# Reading a nanobody interface with CheD

The starting design is a 115-residue nanobody that sits against its target with all three CDR loops and part of its framework. The target is the probable chemoreceptor glutamine deamidase CheD from an unclassified Desulfobacula.

Target sequence: MTQDTRPVVQDYFLRPGFIYLPERPTTISTVLGSSVAVSLYDRSLKTGGMSHFLFPHVKGRDKATSFYGNVAVLTLIRMMTGNGSKASNLEAQVFGGAFNTEVSKRDIGRDNLRTARHILLNQKIKIVSEDVGGELGRKIVFNTSTYEIGILKVGRLRESDWYPYSNDR

Starting nanobody: QVQLVESGGGLVQAGGSLRLSCAASGFTILFSLVYWYRQAPGKEREWVAAIVVEVGFTEYADSVKGRFTISRDNAKNTVYLQMNSLKPEDTAVYYCYVDGIGSYWGQGTQVTVSA

Predicted structure:
């Protein structure tokens, strides 16, 4: 009579330039350098998704793809609201935008972050946390049903700080 | 081990052309965002072109748009920068930069454009 009916949590790797809004509990993972990922979730509907964009902003429609922040973030919002979410119930988290200060002050990571924040502010969606900037890349793990976030900061192919699985910073 | 090797730099007269190569070994760049950066003497590095290698989507800095073309050959694990209509202001060391899981810089290749 008693069976374990808990949903199986899927795994999905979100590639750069993609948006994913799963229909069932999913662990979404992605890797960020200067790119930015935005998670959105609705606690009342227990739904969440993520976008990963590479370039800040596109003007005009002939290059309007999810590689650009102004397209990617708005598209994820519209997917959420199209599935019944109210914008007032959406919470956002922003990740990525690494910048190597030894390389350049004109930094696409910072521009990506500005774009994400600007879109979310204009859409009146609360950013409840960020893990952004710095010089290290990130591996992100986001559980769409529990809203738990794992973050591992990575430098190069050599060993990186182990931190998404603890709050040890 | 992991290597990025830039090549194709040199001395060229204004109006001329050069083609730079960035060959990766020890890992695949197929799933990466790859940039060409440049650094002129006394200046900070600045990006000039980027490619999403898997799909071939490209972006350019305004200063090189229409003159430079970034491309890739996935079978050779290599990214290219075709530089046309070169100007003295393009004189710099050009670097290949792979963004993603771990960041990799090449050692750079010198491009010198004489008047």
């Amino acid at each position: 009579m008693t069976q374990d009916t808990r949903p199986v949590v899927q795994d999905y790797f979100l590639r750069p330039g993609f948006i994913y809004l799963p229909e069932r509990p999913t662990t979404i993972s992605t890797v960020l350098g200067s790119s930015v990922a935005v998670s959105l979730y609705d606690r009342s509907l227990k739904t969440g998704g993520m976008s990963h964009f590479l370039f800040p902003h596109v003007k005009g429609r002939d290059k309007a793809t999810s590689f650009y922040g102004n397209v990617a973030v708005l598209t994820l919002i519209r997917m959420m609201t199209g599935n019944g979410s109210k914008a007032s119930n959406l919470e956002a988290q922003v990740f990525g935008g690494a910048f190597n200060t030894e390389v350049s002050k004109r930094d696409i990571g910072r521009d990506n972050l500005r774009t994400a924040r600007h879109i979310l502010l204009n859409q009146k969606i609360k950013i409840v946390s960020e893990d952004v900037g710095g010089e290290l890349g990130r591996k992100i793990v986001f559980n769409t049903s529990t809203y738990e976030i794992g973050i591992l900061k990575v430098g190069r192919l050599r060993e990186s700080d182990w931190y998404p699985y603890s709050n040890d910073r | 081990q992991v290597q990025l090797v830039e090549s194709g730099g040199g001395l060229v007269q204004a109006g001329g052309s050069l083609r730079l190569s960035c060959a990766a070994s020890g890992f695949t760049i197929l799933f990466s965002l790859v940039y060409w950066y440049r650094q002129a003497p006394g200046k900070e590095r600045e990006w000039v072109a980027a490619i999403v290698v898997e799909v071939g989507f490209t972006e350019y800095a305004d200063s090189v748009k229409g003159r430079f073309t970034i491309s890739r050959d996935n079978a050779k694990n290599t990214v290219y920068l075709q530089m046309n209509s070169l100007k003295p202001e393009d004189t710099a060391v050009y670097y290949c930069y792979v963004d993603g899981i771990g960041s990799y810089w090449g050692q750079g290749t010198q491009v010198t454009v004489s008047a």

Numbering is sequential along each chain, with no antibody scheme. Binder L33 in CDR1 and V52 and F57 in CDR2 cover a largely aromatic target patch of L54, F55, F67 and Y68. In CDR3, D99 hydrogen-bonds to target S34, and I101 rests on target V31. Framework residues E44, R45 and W105 meet the target's V103–K105 loop.

Every structure and binding outcome here is computed rather than measured. Each variant is compared with the parent sequence, meaning the best design so far.

## 1. Y35S

Q: Does Y35S bring about stronger predicted binding than the parent sequence shows?

A: No; predicted binding is about the same, and the mutation is not kept. This CDR1 tyrosine only grazes target S34, F55 and I108, and serine makes no lasting contact, so there is probably little to lose here.

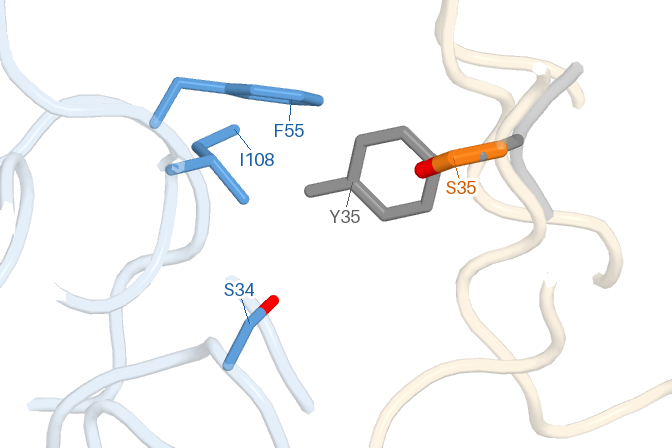
Y35S is shown near target S34, F55 and I108, with the old side chain gray, the new one orange and target residues blue. The close-ups each come from a single predicted structure, whose polar contacts are dashed; the description keeps to bonds found in a majority of the models.

## 2. I101L

Q: Up, down or flat: how does I101L affect predicted binding?

A: Up, and I101L joins the parent sequence. Isoleucine at this CDR3 position contacts only target V31. Leucine also reaches target G137, R138, K139, V154 and L157, with a backbone-to-backbone hydrogen bond to G137. Moving the side-chain branch outward by one carbon seems to let the loop settle closer.

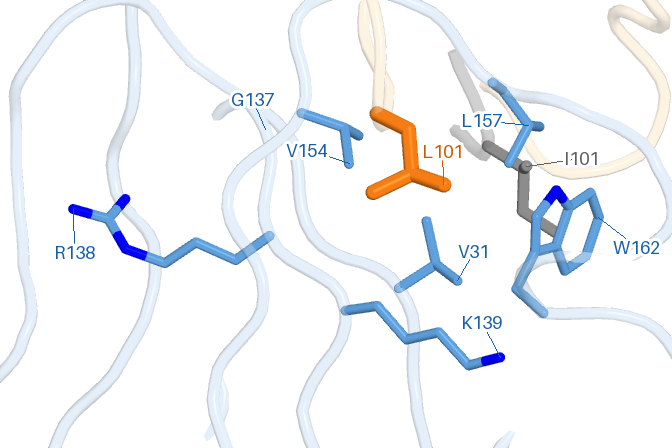
I101L is shown with target V31, G137, R138, V154 and L157.

## 3. L101M

Q: If L101M goes into the binder, is the modelled complex more or less stable?

A: Less stable, so leucine stays. Methionine lies against target L157 and W162 but gives up leucine's other contacts, including the backbone hydrogen bond. Hydrophobicity alone is apparently not enough.

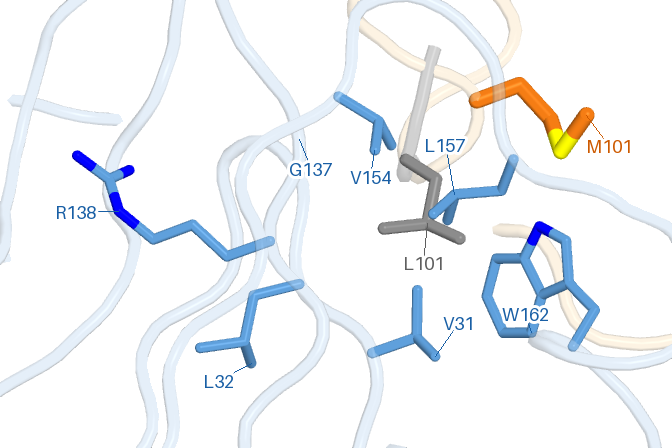
L101M is shown with target V31, G137, L157 and W162.

## 4. S103Y

Q: Does S103Y strengthen predicted binding?

A: No; the prediction roughly matches the parent sequence, which keeps serine. Tyrosine turns this CDR3 position's light touch on target N100 and E135 into packing. However, binder L101 loses its hydrogen bond to target G137 and its contact with K139, which may cancel the gain.

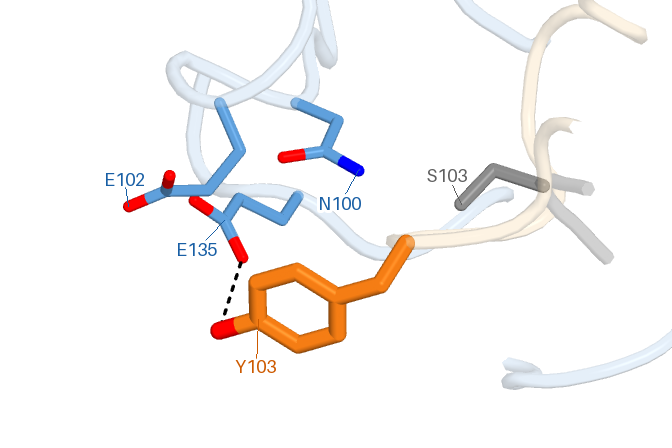
S103Y is shown near target N100 and E135, with the old binder laid onto the new pose.

## 5. F31D

Q: Does F31D send predicted binding up or down, or leave it flat?

A: Down, so phenylalanine stays. Its ring in CDR1 lies against target W162 and Y163, whereas aspartate meets target Y165 and the binder shifts. A small, charged group is probably a poor partner for these aromatic residues.

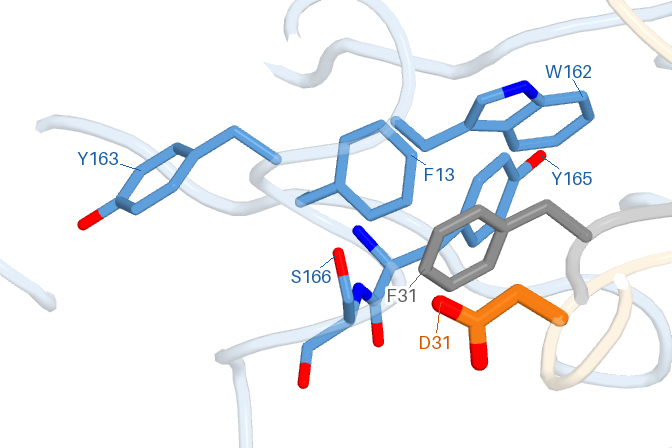
F31D is shown with target W162, Y163 and Y165.

## 6. L101T

Q: With L101T, is the complex expected to be more or less stable?

A: Less stable, and the mutation is dropped. Threonine forfeits leucine's contacts and only brushes target G155 as the binder moves. It is likely too short and polar to fill the same space.

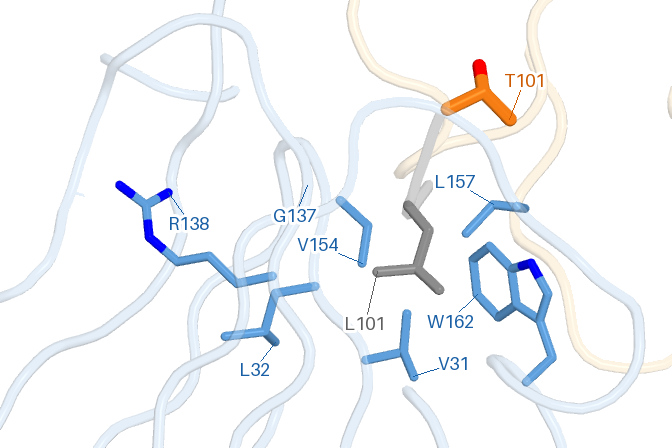
L101T is shown with target V31, G137, V154 and L157.

## 7. L33S

Q: Is L33S predicted to bind more strongly than the parent sequence?

A: No, predicted binding weakens, and leucine is retained. In CDR1, it nestles against target L54 and F55, while serine hardly reaches L54. Lost hydrophobic packing is the likely cost.

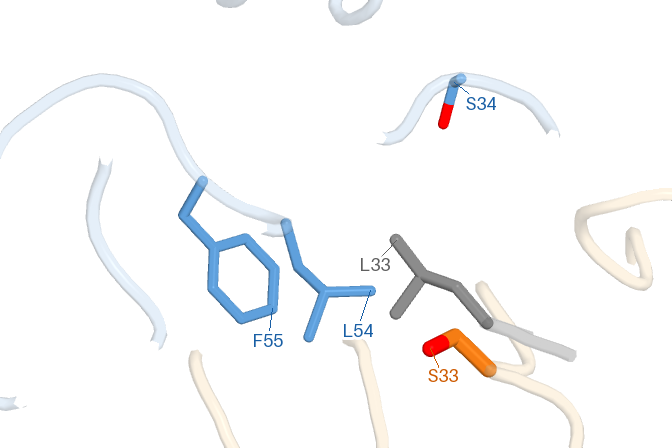
L33S is shown with target S34, L54 and F55.

## 8. V55I and F57Y

Q: Up, down or flat: what do V55I and F57Y together do to computed binding?

A: Down; neither CDR2 mutation is kept. Isoleucine touches target F67 as valine does. Tyrosine preserves phenylalanine's contacts with target F55 and F67 but loses Y68. Its hydroxyl may fit poorly, though the two mutations' effects cannot be separated.

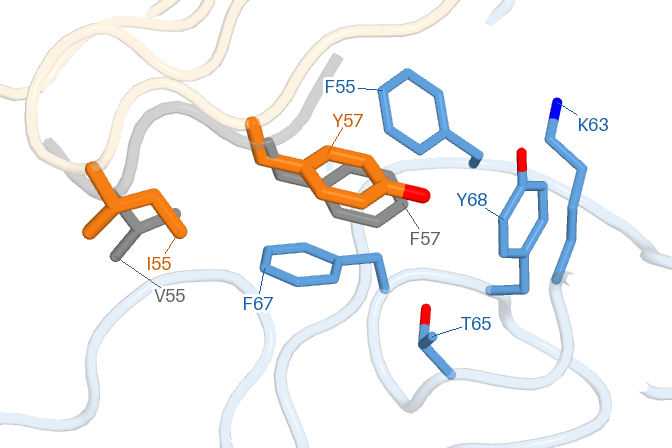
V55I and F57Y are shown with target F55, F67 and Y68.

## 9. E59Q and L101Q

Q: If E59Q and L101Q both go in, is the predicted complex more or less stable?

A: Much less stable, and both are discarded. In CDR2, neutral Q59 keeps the hydrogen bond to target Y68 but loses the salt bridge to target K63. Polar Q101 gives up leucine's packing, and the binder repositions. Either loss could contribute.

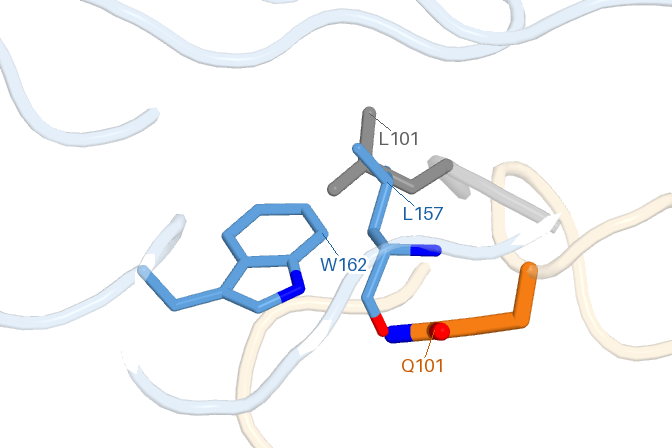
L101Q is shown near target L157 and W162, with the old binder laid onto the new pose.

## 10. T28M and L101W

Q: Do T28M and L101W bring about stronger predicted binding?

A: No, it weakens sharply, and neither is adopted. CDR1 position 28 only skims the target with either side chain. Tryptophan retains just target L157 from leucine's contacts, suggesting that it is too bulky, although it is not tested alone.

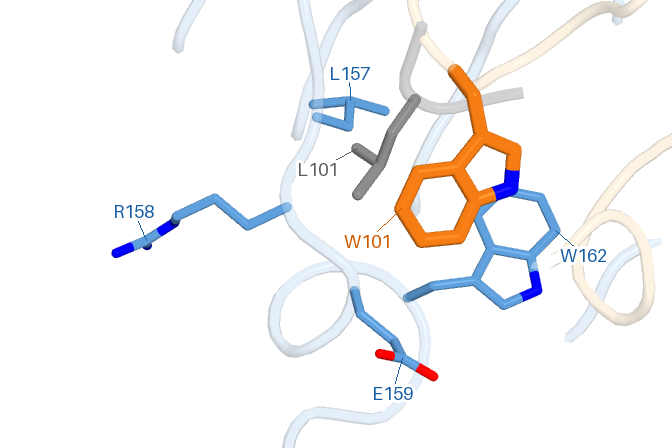
L101W is shown near target L157 and W162, with the old binder laid onto the new pose.

## 11. L101V

Q: Is modelled binding up, down or flat with L101V?

A: Far down, so leucine remains. Of leucine's target partners, valine packs only against G137. Like isoleucine and threonine, it branches next to the backbone, a shape that seems to suit this site less well.

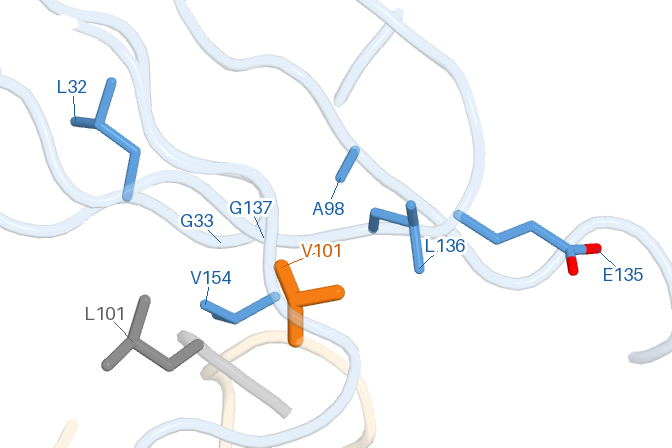
L101V is shown with target L32, G137 and V154.

## 12. L33R and L101D

Q: Do L33R and L101D make the modelled complex more or less stable?

A: Far less stable, and the parent sequence stands. Both leucines contact hydrophobic target residues, where charges are plausibly costly to bury. The variant cannot be placed reliably on the target, so its contacts are unknown.

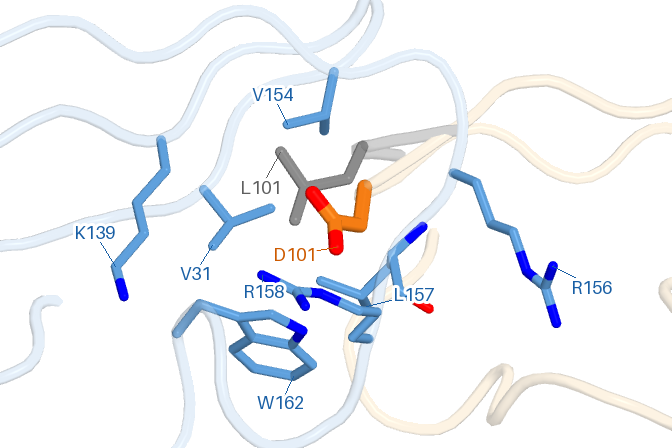
L101D is shown near target V31, V154 and L157, with the variant laid onto the earlier pose.

## 13. L33V

Q: Does L33V improve predicted binding?

A: No, it weakens, and valine is not kept. The shorter side chain holds target L54 but loses F55, and the binder shifts. Together with L33S, this suggests that leucine's reach to target F55 matters.

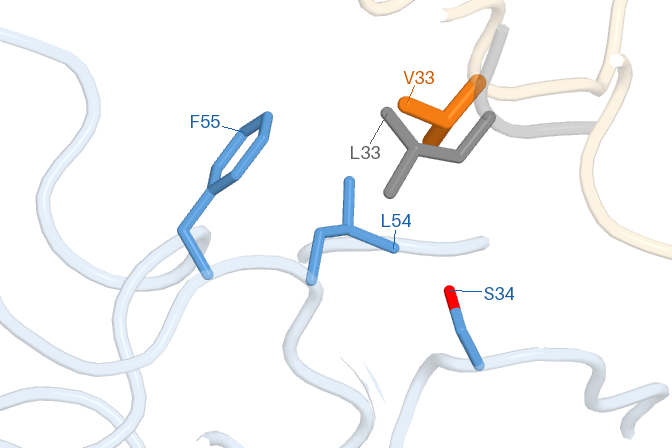
L33V is shown with target S34, L54 and F55.

## 14. V52A and G102F

Q: Up, down or flat: where does predicted binding go with V52A and G102F?

A: Up, and both enter the parent sequence. In CDR2, alanine surrenders valine's packing against target L54 and F67. In CDR3, glycine only grazes target G155, whereas phenylalanine rests on target L157, which also gains binder F27 and loses binder L101 as partners. The added ring plausibly drives the gain, but no variant isolates it.

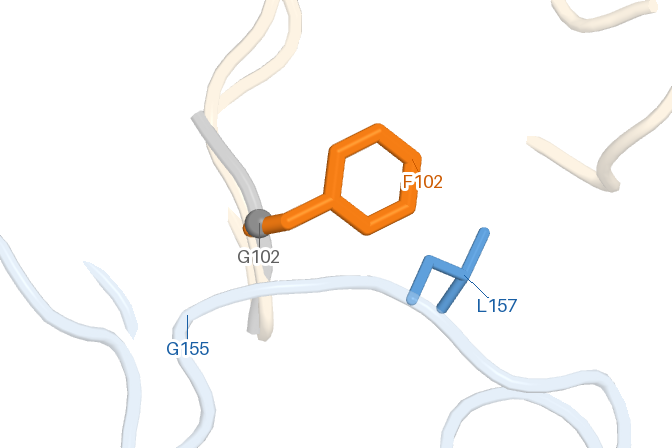
G102F is shown with target G155 and L157.

## 15. F57P

Q: If F57P goes into the binder, is the computed complex more or less stable?

A: Much less stable, so phenylalanine stays. Its ring spans target F55, F67 and Y68, while proline reaches only F67. Lost aromatic packing probably explains this, and proline may also strain the CDR2 backbone.

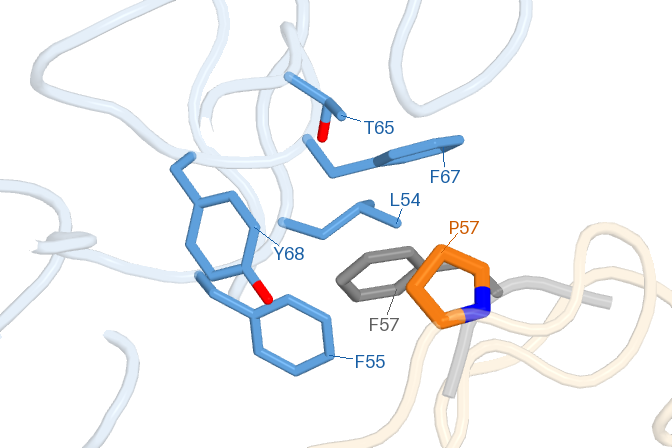
F57P is shown with target F55, F67 and Y68.

## 16. E54S

Q: Does E54S give stronger predicted binding than the parent sequence?

A: Yes, and it is carried forward. The CDR2 glutamate forms a salt bridge with target R15, whereas serine merely brushes target P16. Elsewhere, binder F102 replaces binder F31 against target W162. These contacts do not clearly explain the gain.

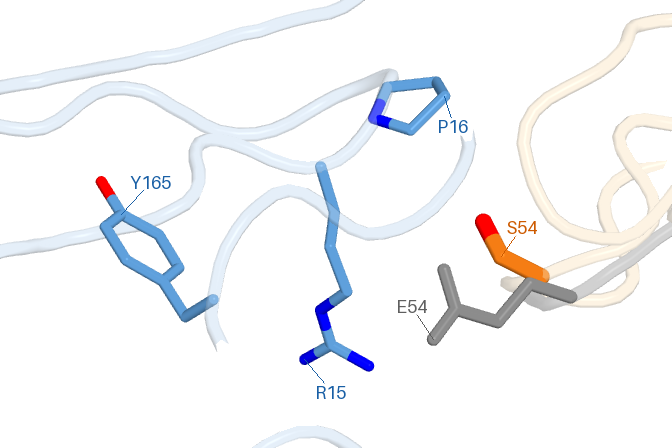
E54S is shown with target R15, P16 and Y165.

## 17. S103G

Q: Up, down or flat: how does S103G affect expected binding?

A: Far down, so serine stays. Its faint contact with target N100 and E135 disappears, and binder L33 and Y35 both leave target F55. The local loss seems too small to account for this; glycine may make CDR3 too flexible.

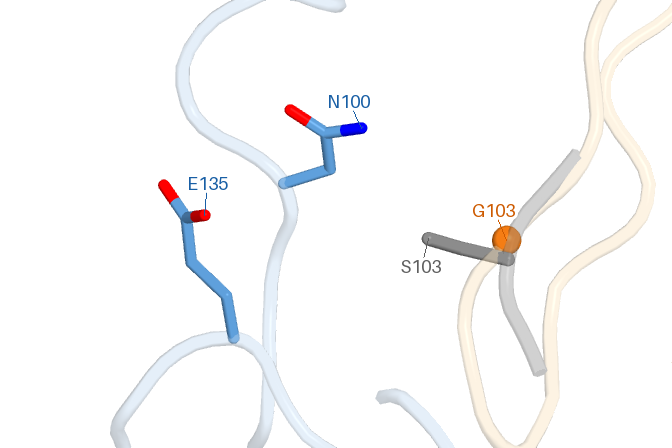
S103G is shown with target N100 and E135.

## What CheD wants from a binder

The best design overall carries V52A, E54S, I101L and G102F. It is predicted to bind far better than the starting nanobody, with a confidently modelled interface.

Final sequence: QVQLVESGGGLVQAGGSLRLSCAASGFTILFSLVYWYRQAPGKEREWVAAIAVSVGFTEYADSVKGRFTISRDNAKNTVYLQMNSLKPEDTAVYYCYVDGLFSYWGQGTQVTVSA

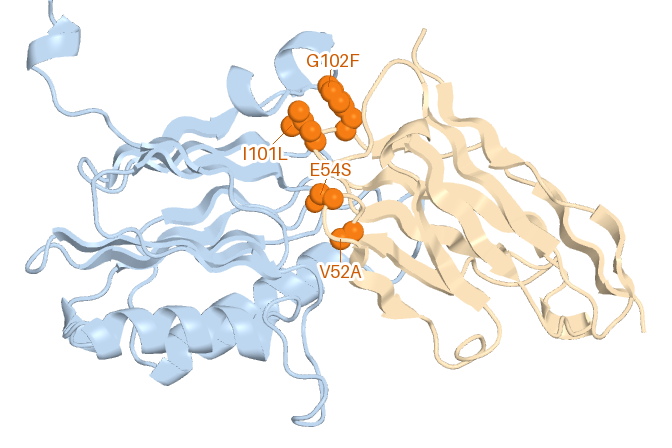
The final complex is shown with the target pale blue, the binder pale orange and the side chains that differ from the start as orange spheres.

The predictions favor well-fitted hydrophobic side chains on two target surfaces. On one, binder L33 reaches target F55, and binder F57 spans target F55, F67 and Y68. On the other, binder F102 covers target V154, R156, L157 and W162. Beside it, leucine is the preferred residue among those tried at 101, although in the final model it packs only against target R138. Binder position 31 favors phenylalanine over aspartate.

Polar contacts complete the modelled interface: binder D99 with target S34, binder E59 with target Y68, and framework E44 and R45 with the target's E102–K105 loop. None of these positions is tested alone. Serine serves well at binder positions 54 and 103 despite making little contact.

The predictions argue against shortening binder L33, placing proline at 57 or glycine at 103, replacing L101 even with a similar hydrophobic residue, and bringing charge onto the hydrophobic surfaces.